# Side-chain swaps in a minibinder against ureidoglycolate lyase

An exposed β-strand offers a binder backbone hydrogen bonds, but these say little about which side chains belong around them. On ureidoglycolate lyase from the Rhizobium/Agrobacterium group, such a strand lies among acidic and hydrophobic residues, and a 65-residue minibinder must accommodate both. All structures and binding effects described here are computed, not measured.

Target sequence: MKLHARPLSAEAFSEFGEVIAHRGNERRYYFPLKSEEDLGQAFWVTKVTEAISFPFEISQMERHPHSDQAFFPLSGQRMLIVVCPTLADGGPDLSDLRAFVSEPGQGILYHRNVWHSGMSVLDLPSEFVVTMAMERSAADTDIFLPLDKPFHVDFKELV

Starting binder: MTLEELAEEGVEMEALRRAIKRNGIDPKKSEITLERLDEDRARVTFTFEKGGQLYEVSITPRLLR

This is the structural model for those sequences.
């Protein structure tokens, strides 16, 4: 299957999470980071040393069952975002994949339990602040599904 | 590996058992691997089949001194 990424938009992404950028007429625009109770908030900086090129192969999906997870580019770097709905049995609905590329200055927040692809960036040098609530005695839980049949994502830059 | 072997390696088992329960993992139906990340942390991965797919659940517990 070939998947075509679109520019990230809050409306198109709303089923899966939030686009982190200011909007509205107030000085502040709030983004709640939700999690299970009794987890502590954490954040870190992820450094990415290789940018992706298109077509890009996705061979694994992942989810974080206990907390929302947010990504904030430190210098306006863009990232590839691939998400899908969750099936009744808890697996990813690979028949309904959606792909986006963020615009410079946008971050994202994945809602808790949303199936998504691993972090992939289009620009270098690339550093992102990543935040998620974590279990105090266990740092985090990641759930991965390696795909038997990888798929490819294309993207055509607009202007 | 077994859960007993993880305890022998110094994994903080209370946290690990909570994560196992929270994620609905059956350790008896999982292949378990351990990777030491540093002095204080390890990655424990449970690999199991569900619905014909092979899932991996990674939990990062602390190591006891």
């Amino acid at each position: 299957m070939k998947l075509h990424a679109r520019p990230l938009s809050a409306e198109a992404f709303s089923e899966f999470g939030e686009v982190i950028a200011h909007r509205g007429n107030e000085r502040r625009y709030y983004f709640p980071l939700k999690s299970e109770e009794d987890l502590g908030q954490a954040f870190w900086v992820t450094k990415v040393t290789e940018a992706i090129s298109f077509p890009f192969e996705i061979s694994q999906m992942e989810r974080h069952p206990h907390s929302d997870q947010a990504f904030f580019p430190l210098s306006g770097q863009r990232m590839l975002i691939v998400v899908c709905p969750t099936l009744a049995d808890g697996g990813p609905d690979l028949s309904d994949l959606r792909a986006f590329v963020s615009e410079p200055g946008q971050g994202i927040l994945y809602h808790r339990n949303v199936w998504h692809s691993g972090m992939s960036v289009l620009d270098l040098p690339s550093e992102f602040v990543v935040t998620m609530a974590m279990e105090r005695s266990a740092a985090d839980t990641d759930i991965f599904l390696p795909l038997d049949k990888p798929f490819h994502v294309d993207f055509k830059e607009l202007v | 590996m077994t859960l007993e072997e993880l305890a022998e390696e110094g994994v903080e088992m209370e946290a690990l058992r909570r994560a196992i329960k929270r994620n609905g993992i059956d350790p008896k139906k999982s292949e378990i691997t351990l990777e030491r990340l540093d002095e204080d942390r390890a990655r424990v991965t449970f690999t199991f089949e569900k619905g014909g797919q092979l899932y991996e659940v990674s939990i990062t517990p602390r190591l006891l001194r």

In the starting model, binder strand 3 pairs through E56, S58 and T60 with the backbone of target F144, D142 and A139, while helix 2 faces target E36, H66 and E135. Each mutant is made from, and compared with, the best design so far, called the reference.

## N23R/Y55I

The N23R/Y55I mutant is a far poorer predicted binder. In the reference, N23 on helix 2 hydrogen-bonds to target H66, and Y55 on strand 3 rests against target W115 and L145. The mutant cannot be placed reliably, and either swap could be responsible.

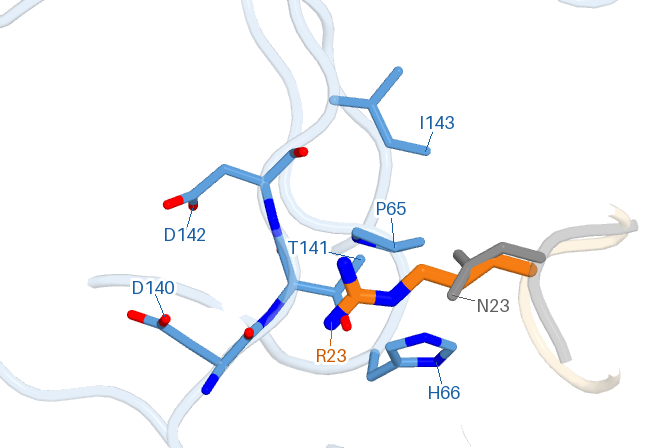
N23R overlaid on the reference pose, with the old side chain gray, the new one orange, and target residues including H66 and T141 blue. In every panel, a dashed line is a polar contact in that particular model; the description keeps to bonds found in a majority of the models.

## A15M/R22D

Swapping A15M/R22D into helix 2 is predicted to be very harmful. A15 originally touches target S137, and R22 forms salt bridges with target E36 and E135. No dependable pose emerges. Aspartate would plausibly repel those carboxylates, although the larger methionine may contribute.

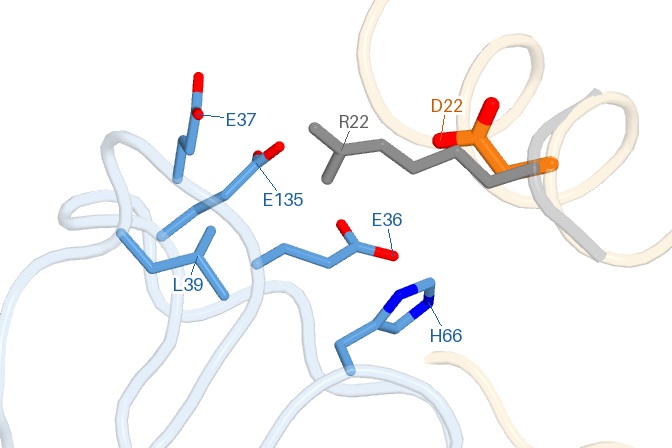
R22D with target E36, H66 and E135.

## K50A/T60M

With K50A/T60M, the design is less likely to bind, by the model. Position 50 on strand 2 loses a marginal contact with target D89. M60 still lies against target A139 but lacks threonine's backbone hydrogen bond to it, suggesting disturbed strand pairing.

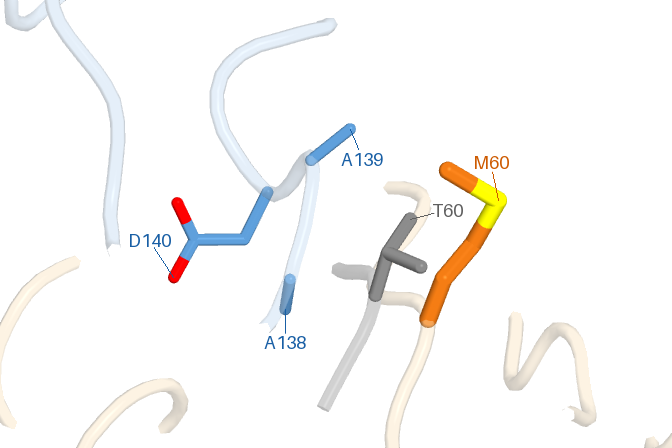
T60M beside target A138, A139 and D140.

## K50Y

K50Y alone makes a much poorer predicted binder. The lysine only grazes target D89, yet the tyrosine mutant has no reliable pose. So faint a contact does not explain so large an effect.

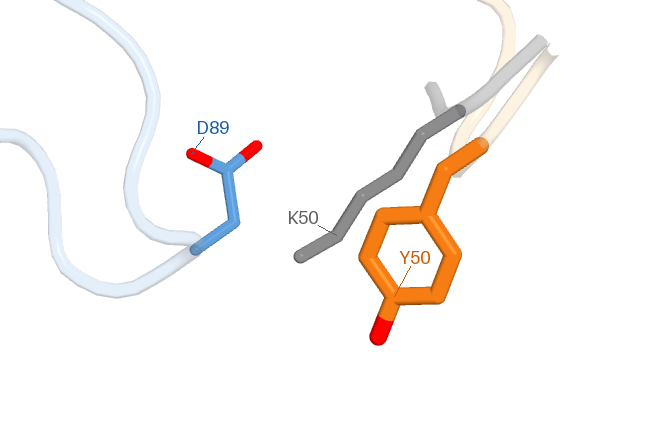
K50Y overlaid on the reference pose near target D89.

## K50R/L54K

The K50R/L54K pair is predicted to be harmless, without being helpful. R50 makes no lasting target contact, and K54 on strand 3 brushes target L145 and P146 just as leucine does. Binder E56 gains contact with target P146, but the reference stays.

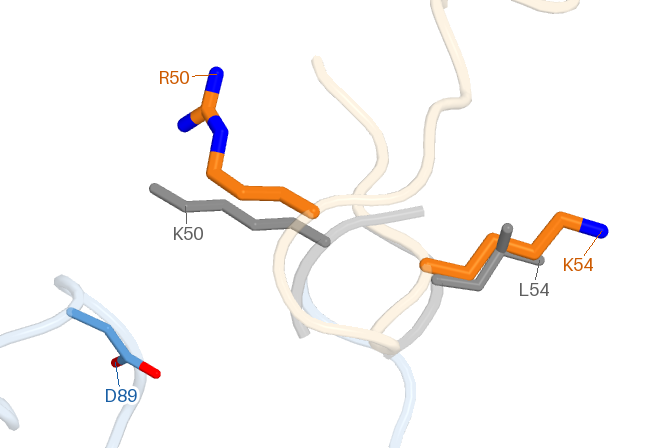
K50R/L54K with target D89.

## P61L

By the model, P61L leaves the design less likely to bind. P61 on strand 3 only skims target S137, and the mutant's placement is uncertain, so the contacts offer no explanation.

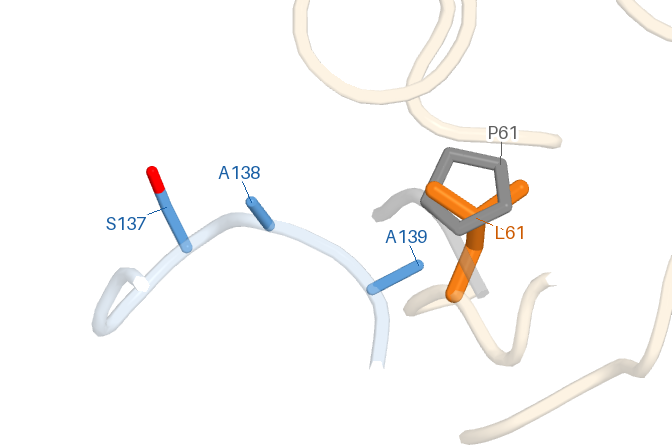
P61L near target S137, A138 and A139.

## G51N/Q53R

G51N/Q53R gives a better predicted binder and becomes the reference. In the binder's loop, N51 hydrogen-bonds to target D89, where glycine has no stable contact. R53 on strand 3 preserves glutamine's packing against target L145 and adds a hydrogen bond to the target P92 backbone. Either new bond could contribute.

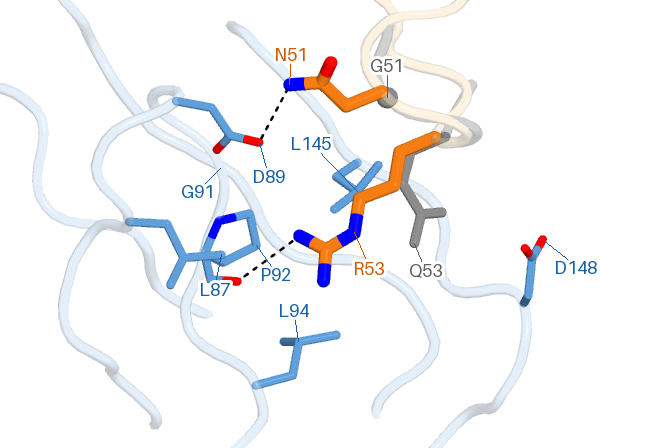
G51N/Q53R among target D89, G91, P92 and L145.

## R62W

R62W leaves predicted binding about unchanged and is not kept. Arginine on strand 3 scarcely reaches target S137, whereas tryptophan hydrogen-bonds to its backbone and leans on target A138. Binder K50 and R53 meanwhile lose hydrogen bonds to the target backbone at D89 and P92, perhaps cancelling the gain.

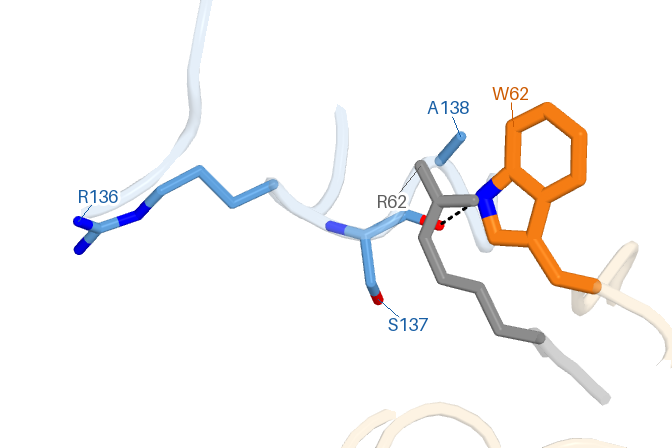
R62W beside target R136, S137 and A138.

## E56K

The E56K swap is predicted to be helpful and is carried forward. Position 56 keeps its backbone bond to target F144 and its packing against target P146, though packing against F144 lapses. Binder R53 now forms a salt bridge with target D89 and touches target G91 instead of bonding to P92, while binder N51 replaces K50 at the D89 backbone. Reversing the charge probably suits this acidic site, although K56 forms no salt bridge itself.

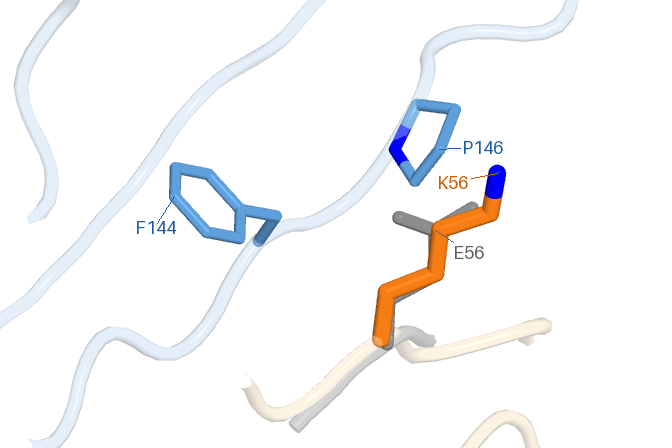
E56K with target F144 and P146.

## S58Y

S58Y makes the design far less likely to bind, by the model. Tyrosine retains the backbone bond to target D142 and adds packing against target F144, while binder N51 loses its bond to target D89. The ring may be too bulky here, but the contacts hardly account for the size of the effect.

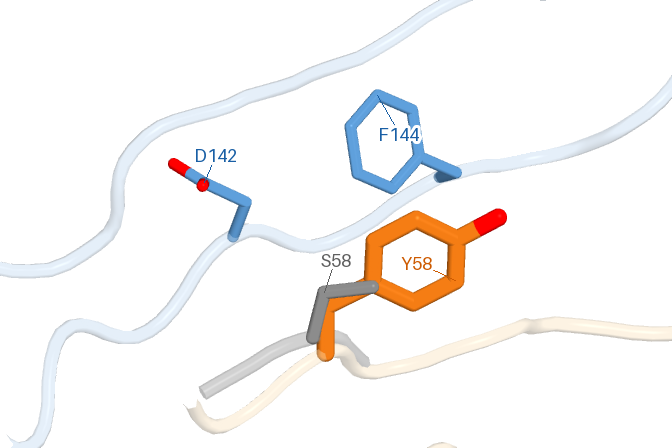
S58Y with target D142 and F144.

## N51Y

The prediction for N51Y is neutral, so asparagine stays. Tyrosine still lies against target D89 but gives up the hydrogen bond to its backbone, and binder N23 gains packing against target T141. The lost bond therefore seems dispensable here.

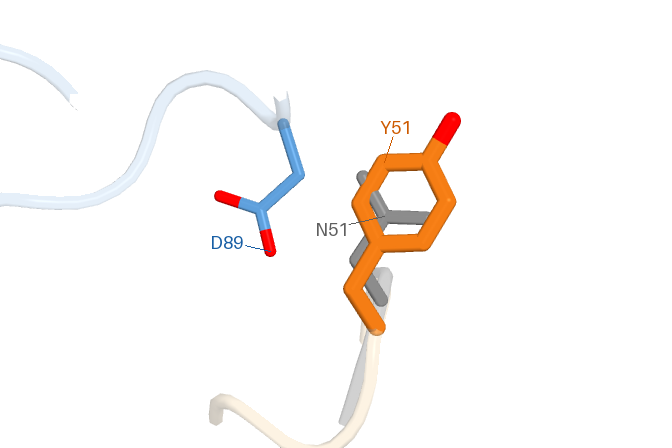
N51Y beside target D89.

## E12V/R62Q

Together, E12V/R62Q are predicted to be very harmful. Loop residue E12 and strand residue R62 each make only glancing contact with target S137, and the mutant finds no trustworthy pose. The contacts leave the cause unresolved.

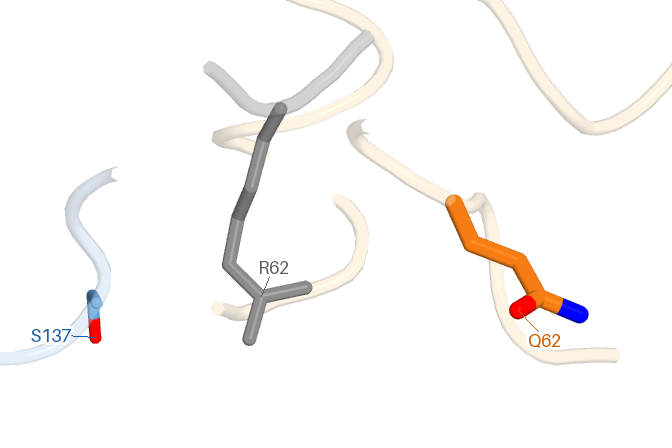
R62Q overlaid on the reference pose near target S137.

## T60V/R62S

The T60V/R62S mutant is about as likely to bind as the reference, by the model, and is set aside. Valine, shaped like threonine, keeps the packing against target A139, and the backbone bond shifts from target D140 to A139. The hydroxyl appears unnecessary. S62, like arginine, only brushes target S137.

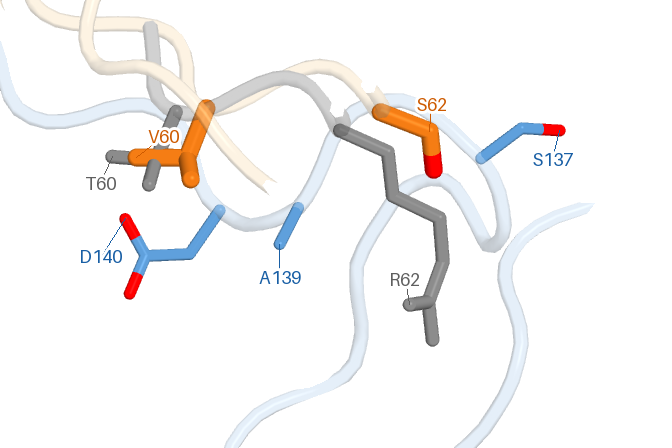
T60V/R62S with target S137, A139 and D140.

## E12D/P61L

E12D/P61L yields a better predicted binder, which becomes the reference. D12 loses glutamate's faint contact with target S137, L61 just reaches target A138, and binder I59 now settles against target T141. Removing proline may let the strand adjust, but P61L alone is predicted to be harmful in the starting design, so any benefit presumably depends on E12D or the swaps kept since.

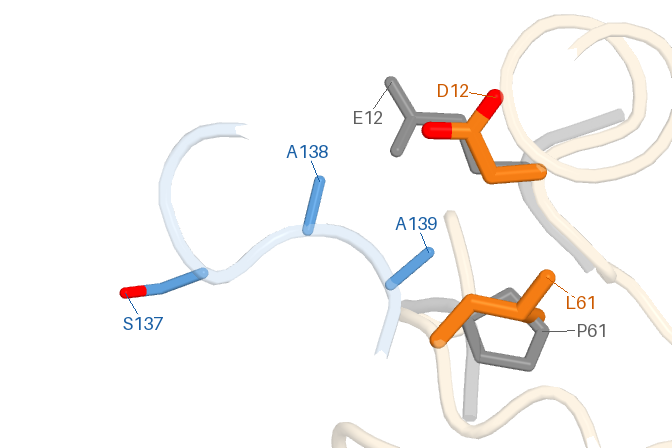
E12D/P61L with target S137, A138 and A139.

## R22L/Y55Q

R22L/Y55Q is much less likely to bind, by the model. L22 still touches target H66 but cannot form arginine's salt bridges with target E36 and E135. Q55 meets target I143 in place of W115 and L145, and binder R53 leaves target G91. Lost charge pairing and lost aromatic packing may both matter.

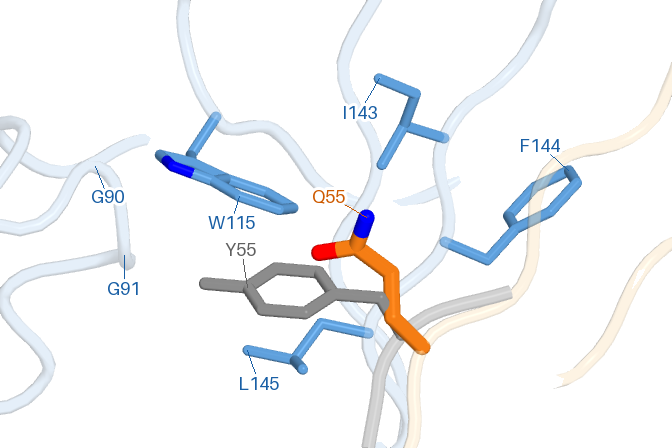
Y55Q among target W115, I143 and L145.

## I59E/T60I

The model predicts I59E/T60I to be harmful. E59 keeps the packing against target T141 and adds a hydrogen bond to it, but I60 loses the backbone bond to target D140. Looser strand pairing or extra negative charge near the target's acids could be the cause.

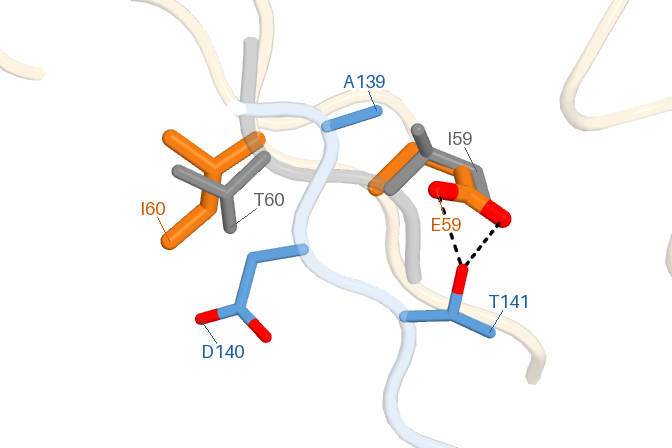
I59E/T60I along target A139, D140 and T141.

## N51Y/L61R

N51Y/L61R produces a poorer predicted binder. Y51 trades a hydrogen bond for packing at target D89. R61 gains a salt bridge with target E135, but binder N23 loses its hydrogen bond to target T141, and I59 its packing there. Since N51Y is neutral in an earlier reference, L61R is the likelier cause.

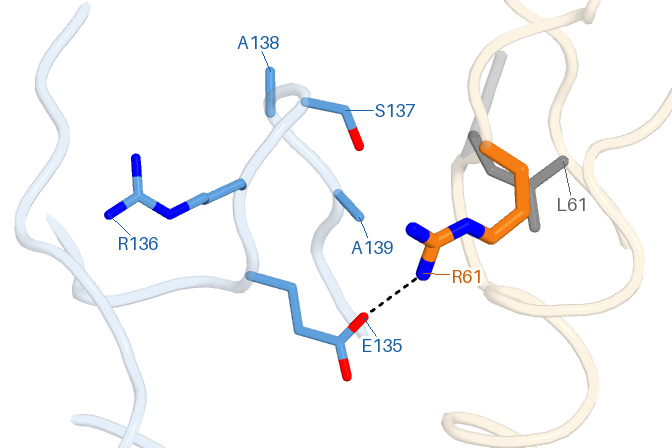
L61R near target E135, S137 and A138.

## L61I

L61I is predicted to be harmless but brings no gain, so leucine remains. Both isomers make only slight contact with target A138, which may explain why their branching matters little.

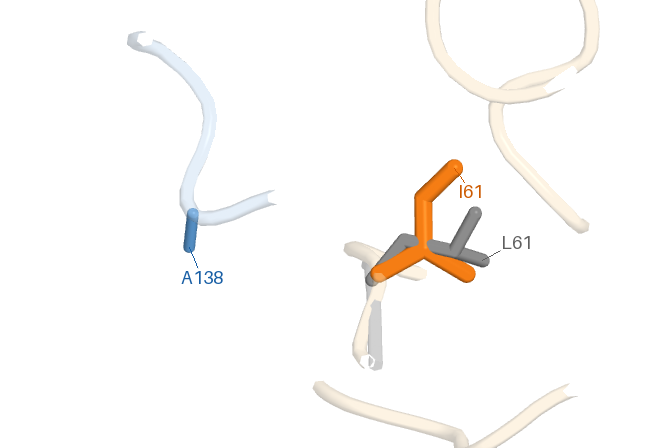
L61I beside target A138.

## Y55T

With Y55T, the design is less likely to bind, by the model. Threonine loses the ring's contacts with target W115 and L145 and merely grazes target I143 and F144, while binder R53 parts from target G91. This single swap suggests that a small polar side chain cannot cover the hydrophobic patch.

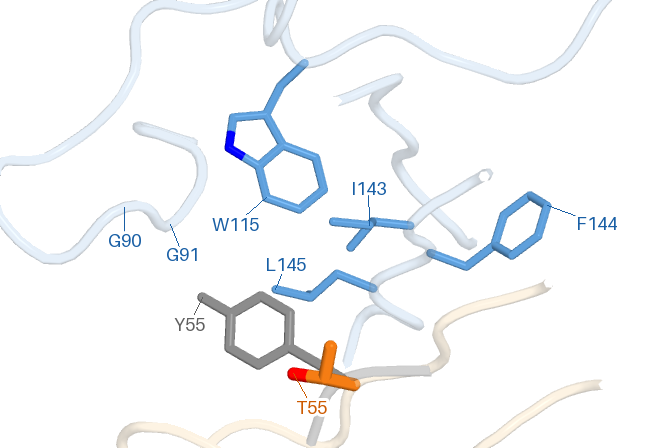
Y55T among target W115, I143, F144 and L145.

## What the target asks of a binder

The best design carries E12D/G51N/Q53R/E56K/P61L and is a far better predicted binder than the start.

Final binder: MTLEELAEEGVDMEALRRAIKRNGIDPKKSEITLERLDEDRARVTFTFEKNGRLYKVSITLRLLR

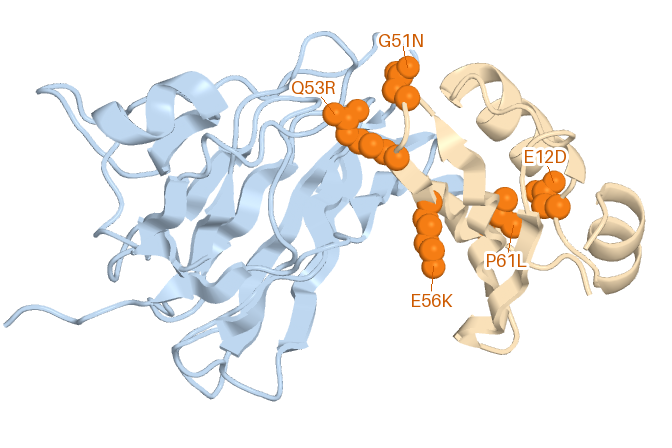
The final complex, with the target pale blue, the binder pale orange, and side chains that differ from the start as orange spheres.

The predictions favor a binder strand whose positions 56, 58 and 60 pair with the backbone of target F144, D142 and D140 or A139. Along it they prefer lysine to glutamate at 56 and serine to tyrosine at 58, and accept threonine or valine at 60. The intervening side chains supply packing: aromatic Y55 against target W115 and L145, and aliphatic V57 and I59 against target I143 and T141.

Around the strand, the favored design meets the target's acids with positive charge. Binder R18 pairs with target E135, R22 with target E36 and E135, and R53 with target D89, while the small amide of N23 hydrogen-bonds to target H66 and T141. Leucine or isoleucine suits binder position 61 in the final background.

The predictions disfavor tyrosine at binder positions 50 and 58 and loss of the ring at 55. Paired swaps also caution, less decisively, against replacing R22 or N23, enlarging residue 60, or placing an acid at 59. An added contact is not enough by itself, and the model tends to favor it only where strand pairing and the existing packing largely survive.